# Nanobody substitutions at the surface of a ChrR-like cupin

The target was a ChrR-like cupin domain-containing protein from Pseudomonadota.

Target sequence: MMTAIDRQHSGSHRIDTTLNDWQETGSPGFWMKPIFKDSQTGVSTALMKIDPGAYTPDHAHDQLEEIYVLDGDFYDAEHSYGPGHYCQRAIGAMHEAGSKGGCTMLLMYRR

Starting nanobody, numbered sequentially like the target: QVQLQESGGGLVQPGGSLRLSCAASGDISDASSTGWYRQSPGKQRELVATIIASGIAMHVYSVKGRFTISRENAKNAWYLQMNSLKPEDTGVYYCHAMYPFYVFSWGQGTQVTVSS

Predicted complex (target, then binder):
């Protein structure tokens, strides 16, 4: 069971996320693989997998949220995103989110 | 996963007030947002109000000026003050907490009925 890279590490780090299982978030249809977390700043990175038909209603975050779609489809109320598409959500931006066919994406929270 | 429990629902006449409370089983200080949603029979669960960790609150248009969300991180709780209630506010009210990476929890719901 792999934990995220901690900010206390020095030098370069390599993770092969293909060797780890997807972890349950406890939210139906939302899975994650932790990559990086800095508990002092709140900066963090994970891979997300969203099952077909999974959905969360309007919510907001208190951090800048960045999303890069690796595979499949991802949507909010205004846009659909496919592989190679990027979404940035400002602090407090209201959004819903879901996937019709399932997706994987890189998800980052920044200061 | 934190567990959430609503309280404060009930039957009230139009124009009346209710205060909903959500108690979390664990620390909510890291929750990106905490909120209240409602569901009328035959409809989808809809946002009513949410408040992010920094204290900025957002209310949907239909409840602005009548409902106020607040959050007490130290008590692992948040609240919905509902004033000037209307029959269209009737529904099951759910509290919700969103943590980073789509880790979220729902409460079981509390019934609010506004009827003369």
């Amino acid at each position: 069971m792999m934990t995220a890279i901690d900010r206390q590490h020095s030098g370069s780090h390599r993770i092969d996320t293909t060797l780890n299982d997807w972890q349950e978030t406890g939210s139906p249809g939302f899975w994650m693989k932790p990559i990086f977390k800095d508990s002092q700043t709140g900066v963090s990175t994970a891979l997300m997998k969203i099952d077909p038909g999974a959905y969360t209603p309007d919510h907001a975050h208190d951090q800048l949220e960045e999303i890069y779609v690796l595979d499949g489809d991802f949507y909010d109320a205004e846009h659909s995103y496919g592989p190679g598409h990027y979404c940035q959500r400002a602090i407090g931006a209201m959004h819903e989110a879901g996937s019709k066919g399932g997706c994987t994406m890189l998800l980052m929270y920044r200061r | 996963q934190v567990q959430l429990q609503e309280s404060g629902g009930g039957l009230v006449q139009p124009g009346g007030s209710l205060r909903l409370s959500c108690a979390a089983s664990g620390d909510i200080s890291d929750a990106s947002s905490t909120g209240w949603y409602r569901q009328s029979p035959g409809k989808q669960r809809e946002l009513v109000a949410t408040i992010i960790a920094s204290g900025i609150a957002m209310h949907v248009y239909s409840v602005k000026g009548r409902f106020t969300i607040s959050r007490e991180n130290a008590k692992n709780a948040w609240y919905l003050q509902m004033n000037s209630l209307k029959p269209e506010d009737t529904g099951v009210y759910y509290c919700h907490a969103m943590y980073p990476f789509y880790v979220f929890s729902w409460g079981q719901g509390t019934q609010v009925t506004v009827s003369s």

All structures and outcomes here were computed, and none was confirmed by experiment.

## CDR3 aromatics and their neighbours

The first variant was S32R+A53W+F101D. Binder Ser32 had touched target His61, Ala53 had met target Asp62, and Phe101 had lain against the target's strands, including Met32, Met48, Leu107 and Tyr109. With these substitutions, predicted affinity fell sharply. No reliable binding mode emerged, perhaps because a carboxylate is costly to bury on such a nonpolar surface.

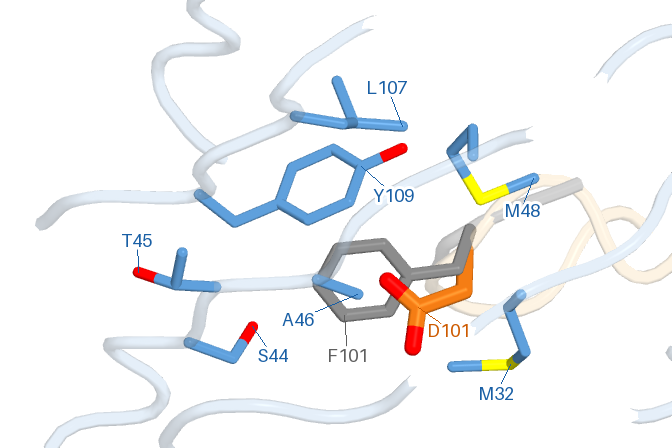
F101D laid onto the earlier pose near target Met32, Met48 and Tyr109, with the old side chain gray, the new one orange and target residues blue. Only one of the repeated predictions is pictured each time, with dashes for its possible hydrogen bonds; a bond that most other predictions lack is treated as absent in the text.

T50K+S54T+Y102R replaced Thr50, against target Met94; Ser54, grazing target Asp62; and Tyr102, nestled among target Phe30, Met48, Thr56, Ala97 and Leu107. It was predicted to be highly unfavorable for binding. The complex was uncertain, plausibly because two charges had entered hydrophobic surroundings.

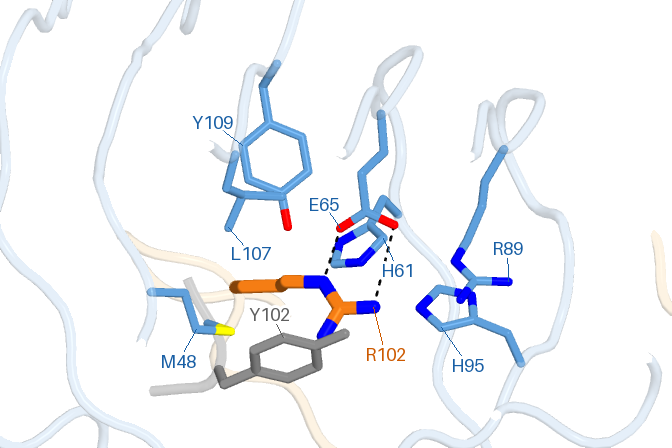
Y102R with target Met48, His61, Glu65 and Leu107.

S33N+Y102H+F104Y altered that same tyrosine, Ser33, which hydrogen-bonded to the backbone of target Ala60, and Phe104, which rested on target Ser27 and Phe30. The computed verdict was a large loss. No dependable pose remained; the smaller, more polar histidine may have filled the tyrosine's pocket poorly.

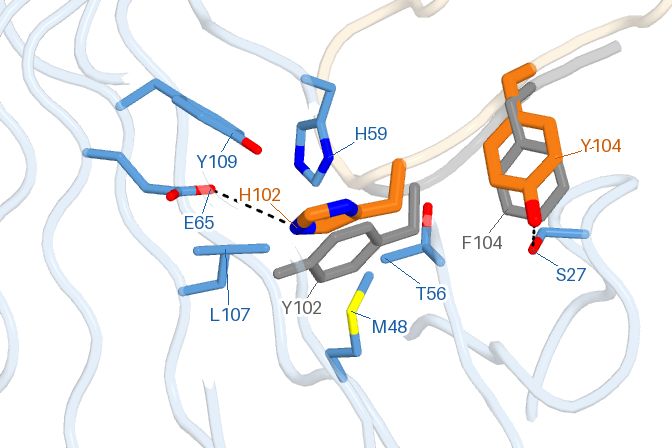
Y102H and F104Y with target Ser27, Met48 and His59.

In M98L+V103I+F104Y, Phe104 changed alongside Met98, which touched target His59 and His61, and Val103, which touched target Thr25. Modelled affinity dropped steeply. Leu98 missed target His59, Ile103 only brushed target Thr25, and Tyr104 traded the contacts with target Ser27 and Phe30 for a backbone bond to Thr25. The loop had probably shifted to a poorer fit.

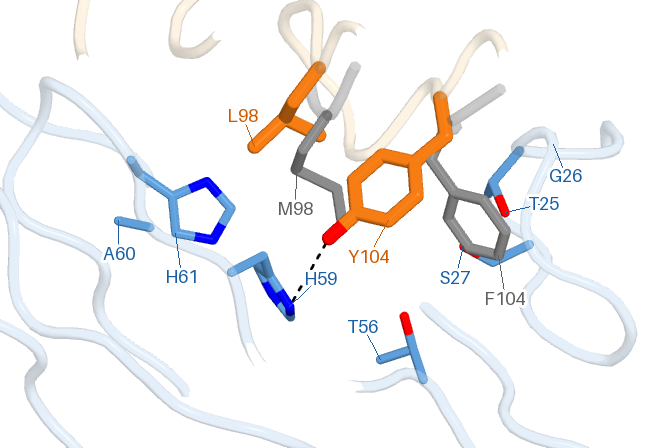
F104Y and M98L with target Thr25, Ser27, His59 and His61.

F101L+Y102H+F104L exchanged all three rings covering target Met48, Leu107 and Phe30. It was strongly unfavorable for predicted binding. The nanobody could not be placed reliably, suggesting that smaller side chains left too much of this surface unfilled.

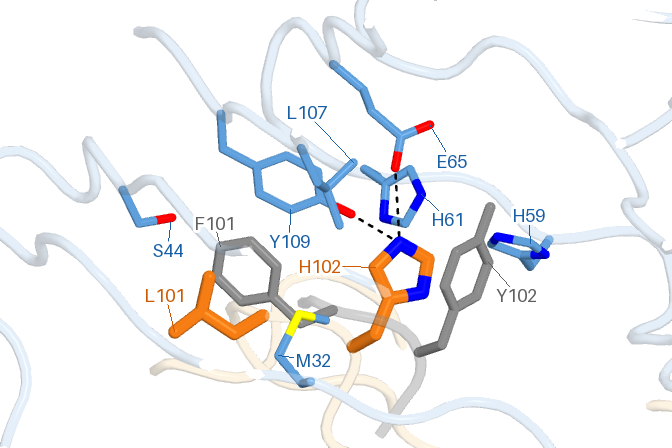
Y102H and F101L with target Met32, Leu107 and Tyr109.

S32D+Y102F+V103R changed the serine beside target His61, the pocket tyrosine and the valine on target Thr25. The computed verdict was a gain, and this variant became the incumbent, the design to beat. Asp32 hydrogen-bonded to target His61, Gln63 and the Asp62 backbone. Phe102 added target Ile50 and Phe74 to its contacts, while Arg103 stayed on target Thr25. Better polar pairing or a better hydrophobic fit could each have contributed.

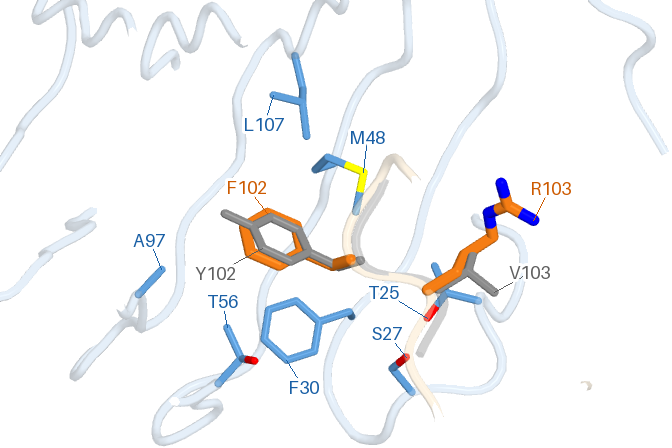
Y102F and V103R with target Thr25, Phe30, Met48 and Leu107.

## The target's His61 loop and the adjoining strands

I52N+F101G removed the incumbent's isoleucine against target Asp62 and its ring against target Met32 and Tyr109. Predicted affinity fell heavily. No convincing complex formed, probably because glycine had no side chain to cover the strands.

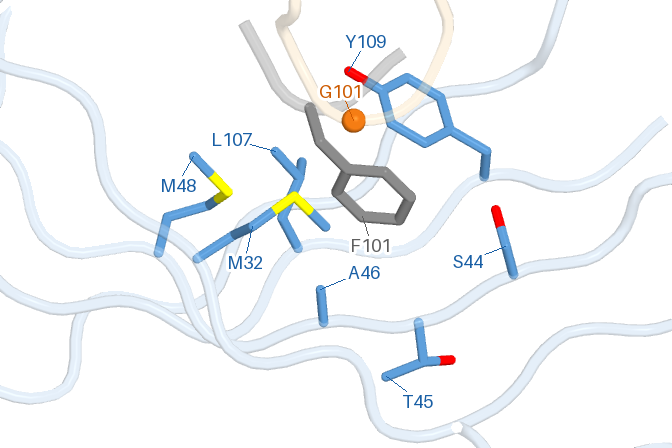
F101G laid onto the earlier pose near target Met32, Met48 and Tyr109.

D32Y+A53K replaced the aspartate bonded to target residues 61–63 and the alanine against target Asp62. The pair was predicted to be very unfavorable. Tyr32 packed on target Ala60, His61 and Tyr109 and hydrogen-bonded to the last, but the aspartate's bonds vanished. Lys53 scarcely reached target Asp62 despite their opposite charges, and Ser54 lost a bond there. Added bulk apparently disrupted the polar fit.

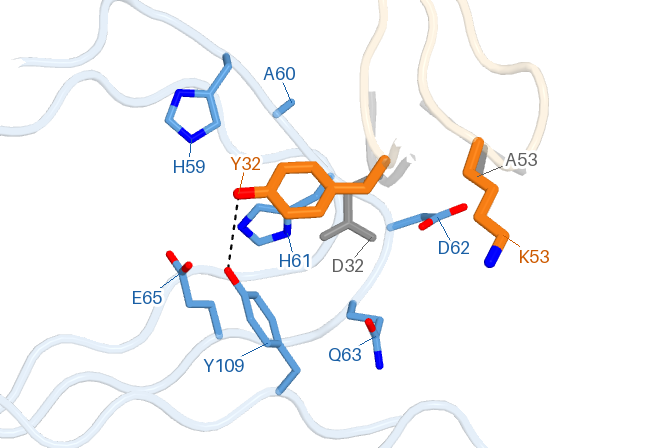
D32Y and A53K with target His61, Asp62, Gln63 and Tyr109.

S54N+F101W+F102D changed Ser54, hydrogen-bonded to target Asp62 in the incumbent, and both phenylalanines on target Met48 and Leu107. The modelled verdict was a major loss. The pose was unresolved; an oversized indole or a buried carboxylate could each have been responsible.

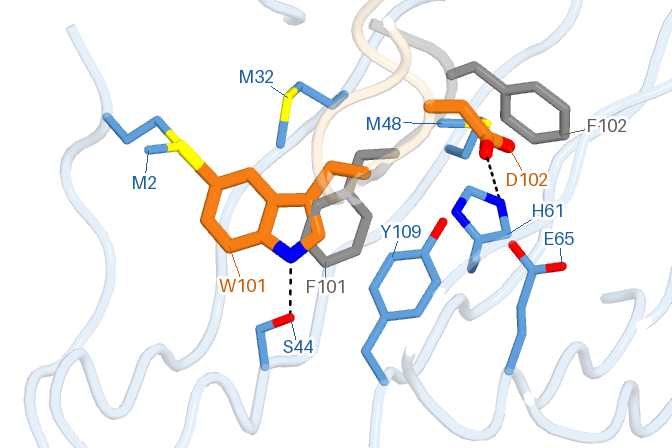
F101W and F102D with target Met32, Met48 and Tyr109.

S33R+F102Y altered the serine bonded to target Ala60 and the ring reaching target Ile50 and Phe74. Expected affinity declined sharply, and no trustworthy pose was found. Because the starting design had accommodated Tyr102, crowding by the long Arg33 was the likelier, though unproven, cause.

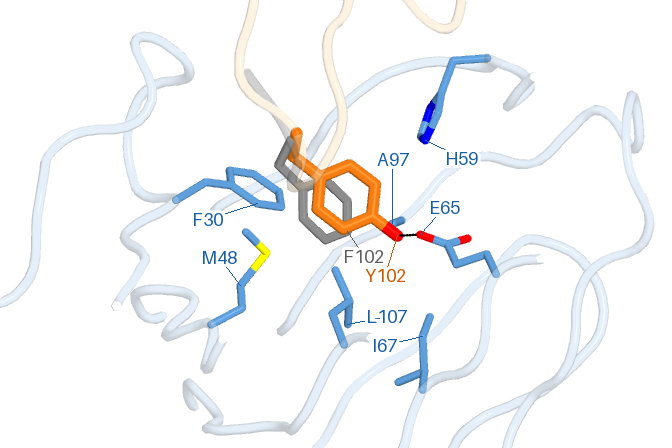
F102Y with target Phe30, Met48, Ala97 and Leu107.

D32V+S33T+S54T changed three residues that hydrogen-bonded along target residues 60–63. It was markedly unfavorable in the prediction. Thr33 kept its bond to target Ala60, but Val32 and Thr54 merely skimmed target Asp62. Valine's side chain cannot hydrogen-bond, and the lost polar links probably mattered.

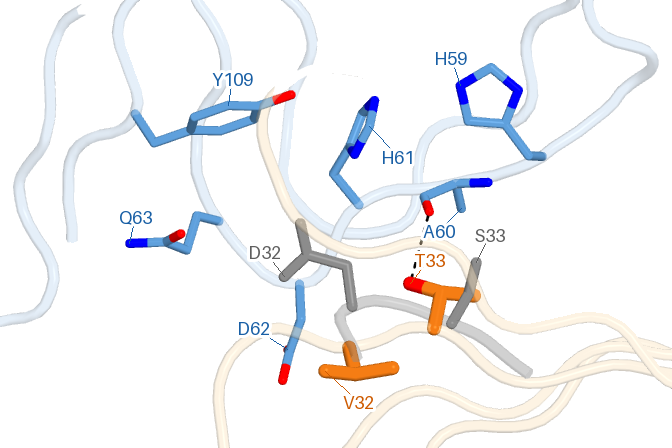
D32V and S33T with target Ala60, His61, Asp62 and Gln63.

I52E+R103E substituted the residues lying on target Asp62 and Thr25. The computed verdict was a severe loss. No pose was credible, possibly because Glu52 brought a negative charge beside target Asp62.

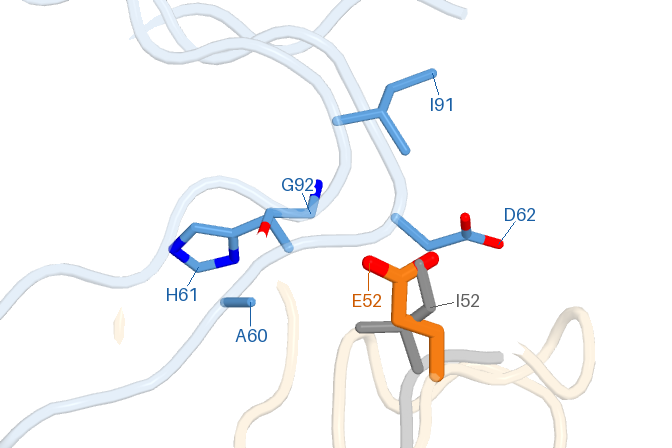
I52E laid onto the earlier pose near target Ala60, His61 and Asp62.

## Around target Gln63 and Tyr109

D32Q+P100Q replaced the aspartate bonded to target His61, Asp62 and Gln63, and a proline that touched only target Tyr109. Predicted affinity rose, making this the new incumbent. Gln32 hydrogen-bonded to the target's Gln63 side chain and the backbones of Asp62 and Gln63. Gln100 kept the contact with target Tyr109 and added bonds to target Ser44, Gln63 and the Gly42 backbone. Amides both donate and accept hydrogen bonds, which likely suited this polar rim, although neither substitution was tested alone.

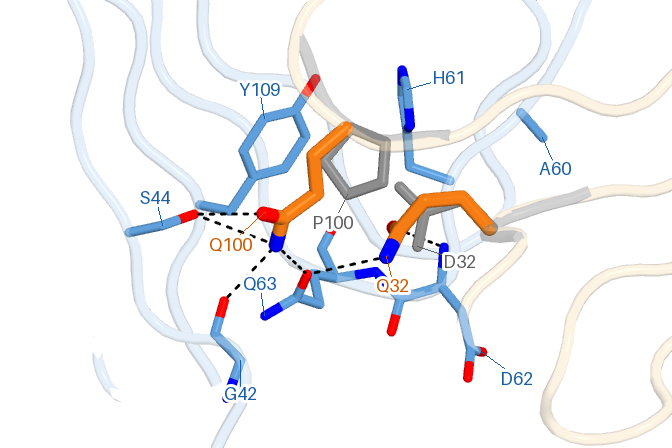
D32Q and P100Q with target Gly42, Ser44, Asp62 and Gln63.

Q32S+I52S+F102G shortened the glutamine on target Gln63, the isoleucine on target Ala60 and Asp62, and the pocket phenylalanine. It was predicted to be deeply unfavorable. The binding mode became uncertain, as might follow from emptying the pocket around target Met48 and Leu107.

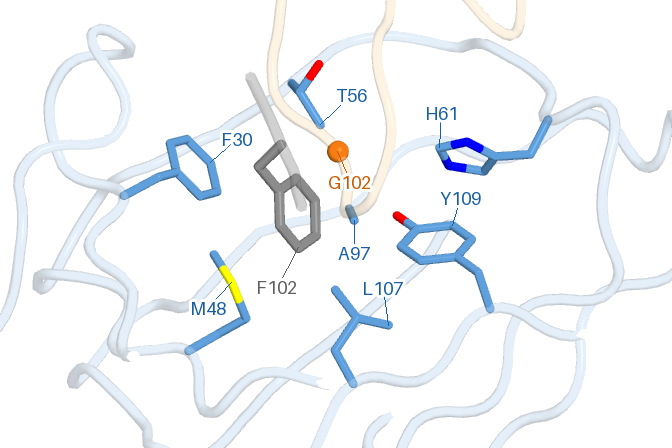
F102G laid onto the earlier pose near target Phe30, Met48 and Leu107.

Q100L+R103I changed the glutamine bonded to target Gly42, Ser44 and Gln63, and the arginine on target Thr25. The modelled verdict was a large loss. Leu100 still touched target Tyr109 and Ile103 still touched target Thr25, but the glutamine's bonds were gone. Leucine may have covered polar groups without satisfying them.

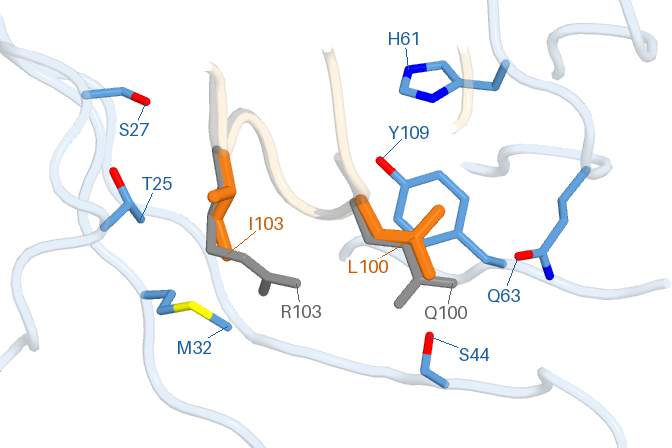
Q100L and R103I with target Thr25, Ser44, Gln63 and Tyr109.

M98L+Q100P+R103L altered the same two positions and the methionine on target His59 and His61. Computed affinity fell a long way. Leu103 stayed on target Thr25, but Leu98 again missed target His59, Pro100 made no lasting contact, and Gln32 lost its bonds to the target backbone. The polar network seemed to have unravelled.

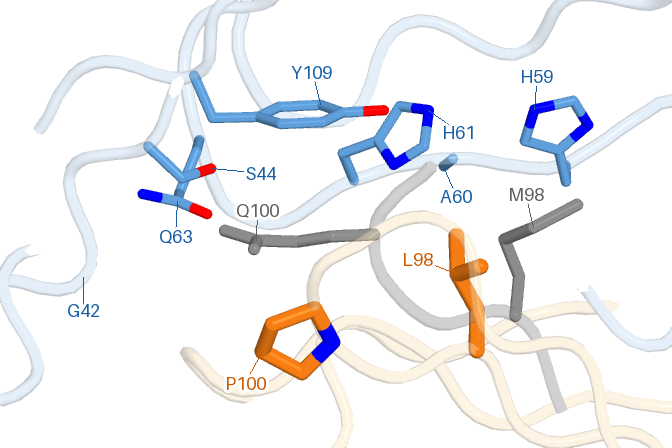
M98L and Q100P with target Ser44, His59, His61 and Gln63.

Q32S+A53S+Q100P reverted both glutamines bonded to target Gln63 and changed the alanine against target Asp62. It was unfavorable for predicted binding, though more moderately. Ser32 bonded to target His61 and Pro100 rested on target Tyr109. Ser53 gained a bond to target Asp62 while Ser54 lost one. These contacts apparently could not replace the glutamines' network.

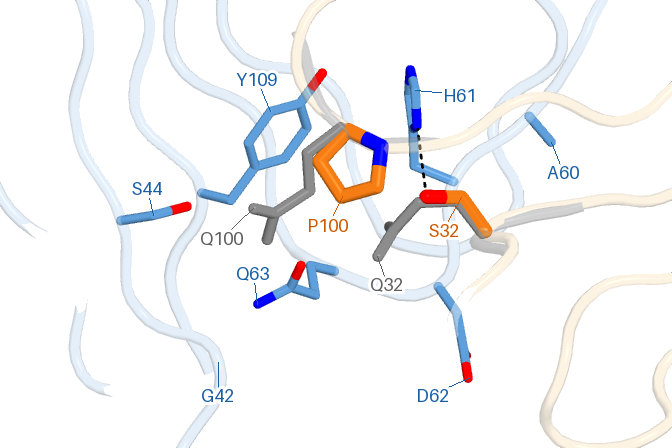
Q32S and Q100P with target Ser44, His61, Gln63 and Tyr109.

A53I+Y99K+F101Y changed Ala53 against target Asp62, Tyr99 at the fringe of target His61, and Phe101 on the target's strands. The computed verdict was a large loss. Yet Ile53 added a backbone bond to target Asp62, Lys99 remained peripheral, and Tyr101 kept the ring's contacts while bonding to target Ser44 and Thr45. The contacts did not explain this result.

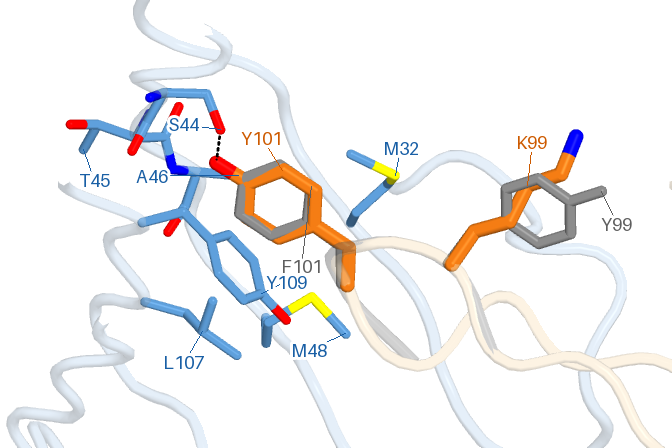
F101Y and Y99K with target Ser44, Thr45, Met48 and Tyr109.

## The whole interface

The best design was the incumbent from D32Q+P100Q, which carried S32Q+P100Q+Y102F+V103R relative to the start. It was predicted to bind better than the starting nanobody, with a confidently modelled interface.

Final sequence: QVQLQESGGGLVQPGGSLRLSCAASGDISDAQSTGWYRQSPGKQRELVATIIASGIAMHVYSVKGRFTISRENAKNAWYLQMNSLKPEDTGVYYCHAMYQFFRFSWGQGTQVTVSS

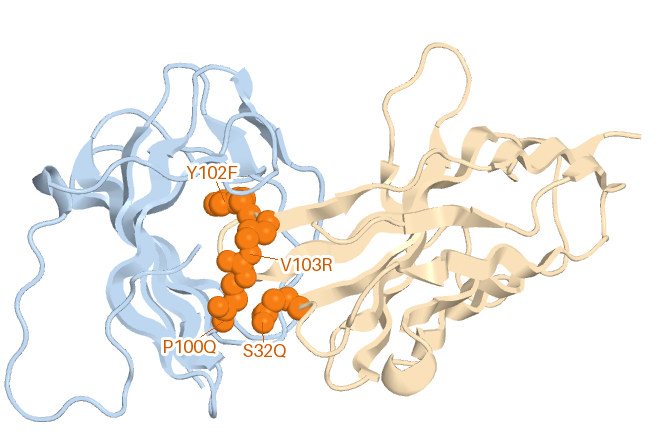
The final complex, with the target pale blue, the binder pale orange and side chains that differ from the start as orange spheres.

The predictions favored a hydrophobic centre with a hydrogen-bonded rim. At the centre, they favored phenylalanine at binder positions 101 and 102, covering target Phe30, Met32, Met48, Leu107 and Tyr109, with Phe104 against target Ser27 and Phe30. At the rim, they favored glutamines at binder positions 32 and 100, engaging target Gly42, Ser44, Asp62 and Gln63, and small serines at 33 and 54 bonding to target Ala60 and Asp62. Binder Met98, Ile52 and Arg103 were retained, though the arginine's own contribution was unclear.

The predictions disfavored variants that put charge or small side chains in the aromatic centre, nonpolar residues in place of the glutamines, or bulky or acidic CDR2 residues beside target Asp62. Every variant combined substitutions, so these preferences remained inferences about individual positions.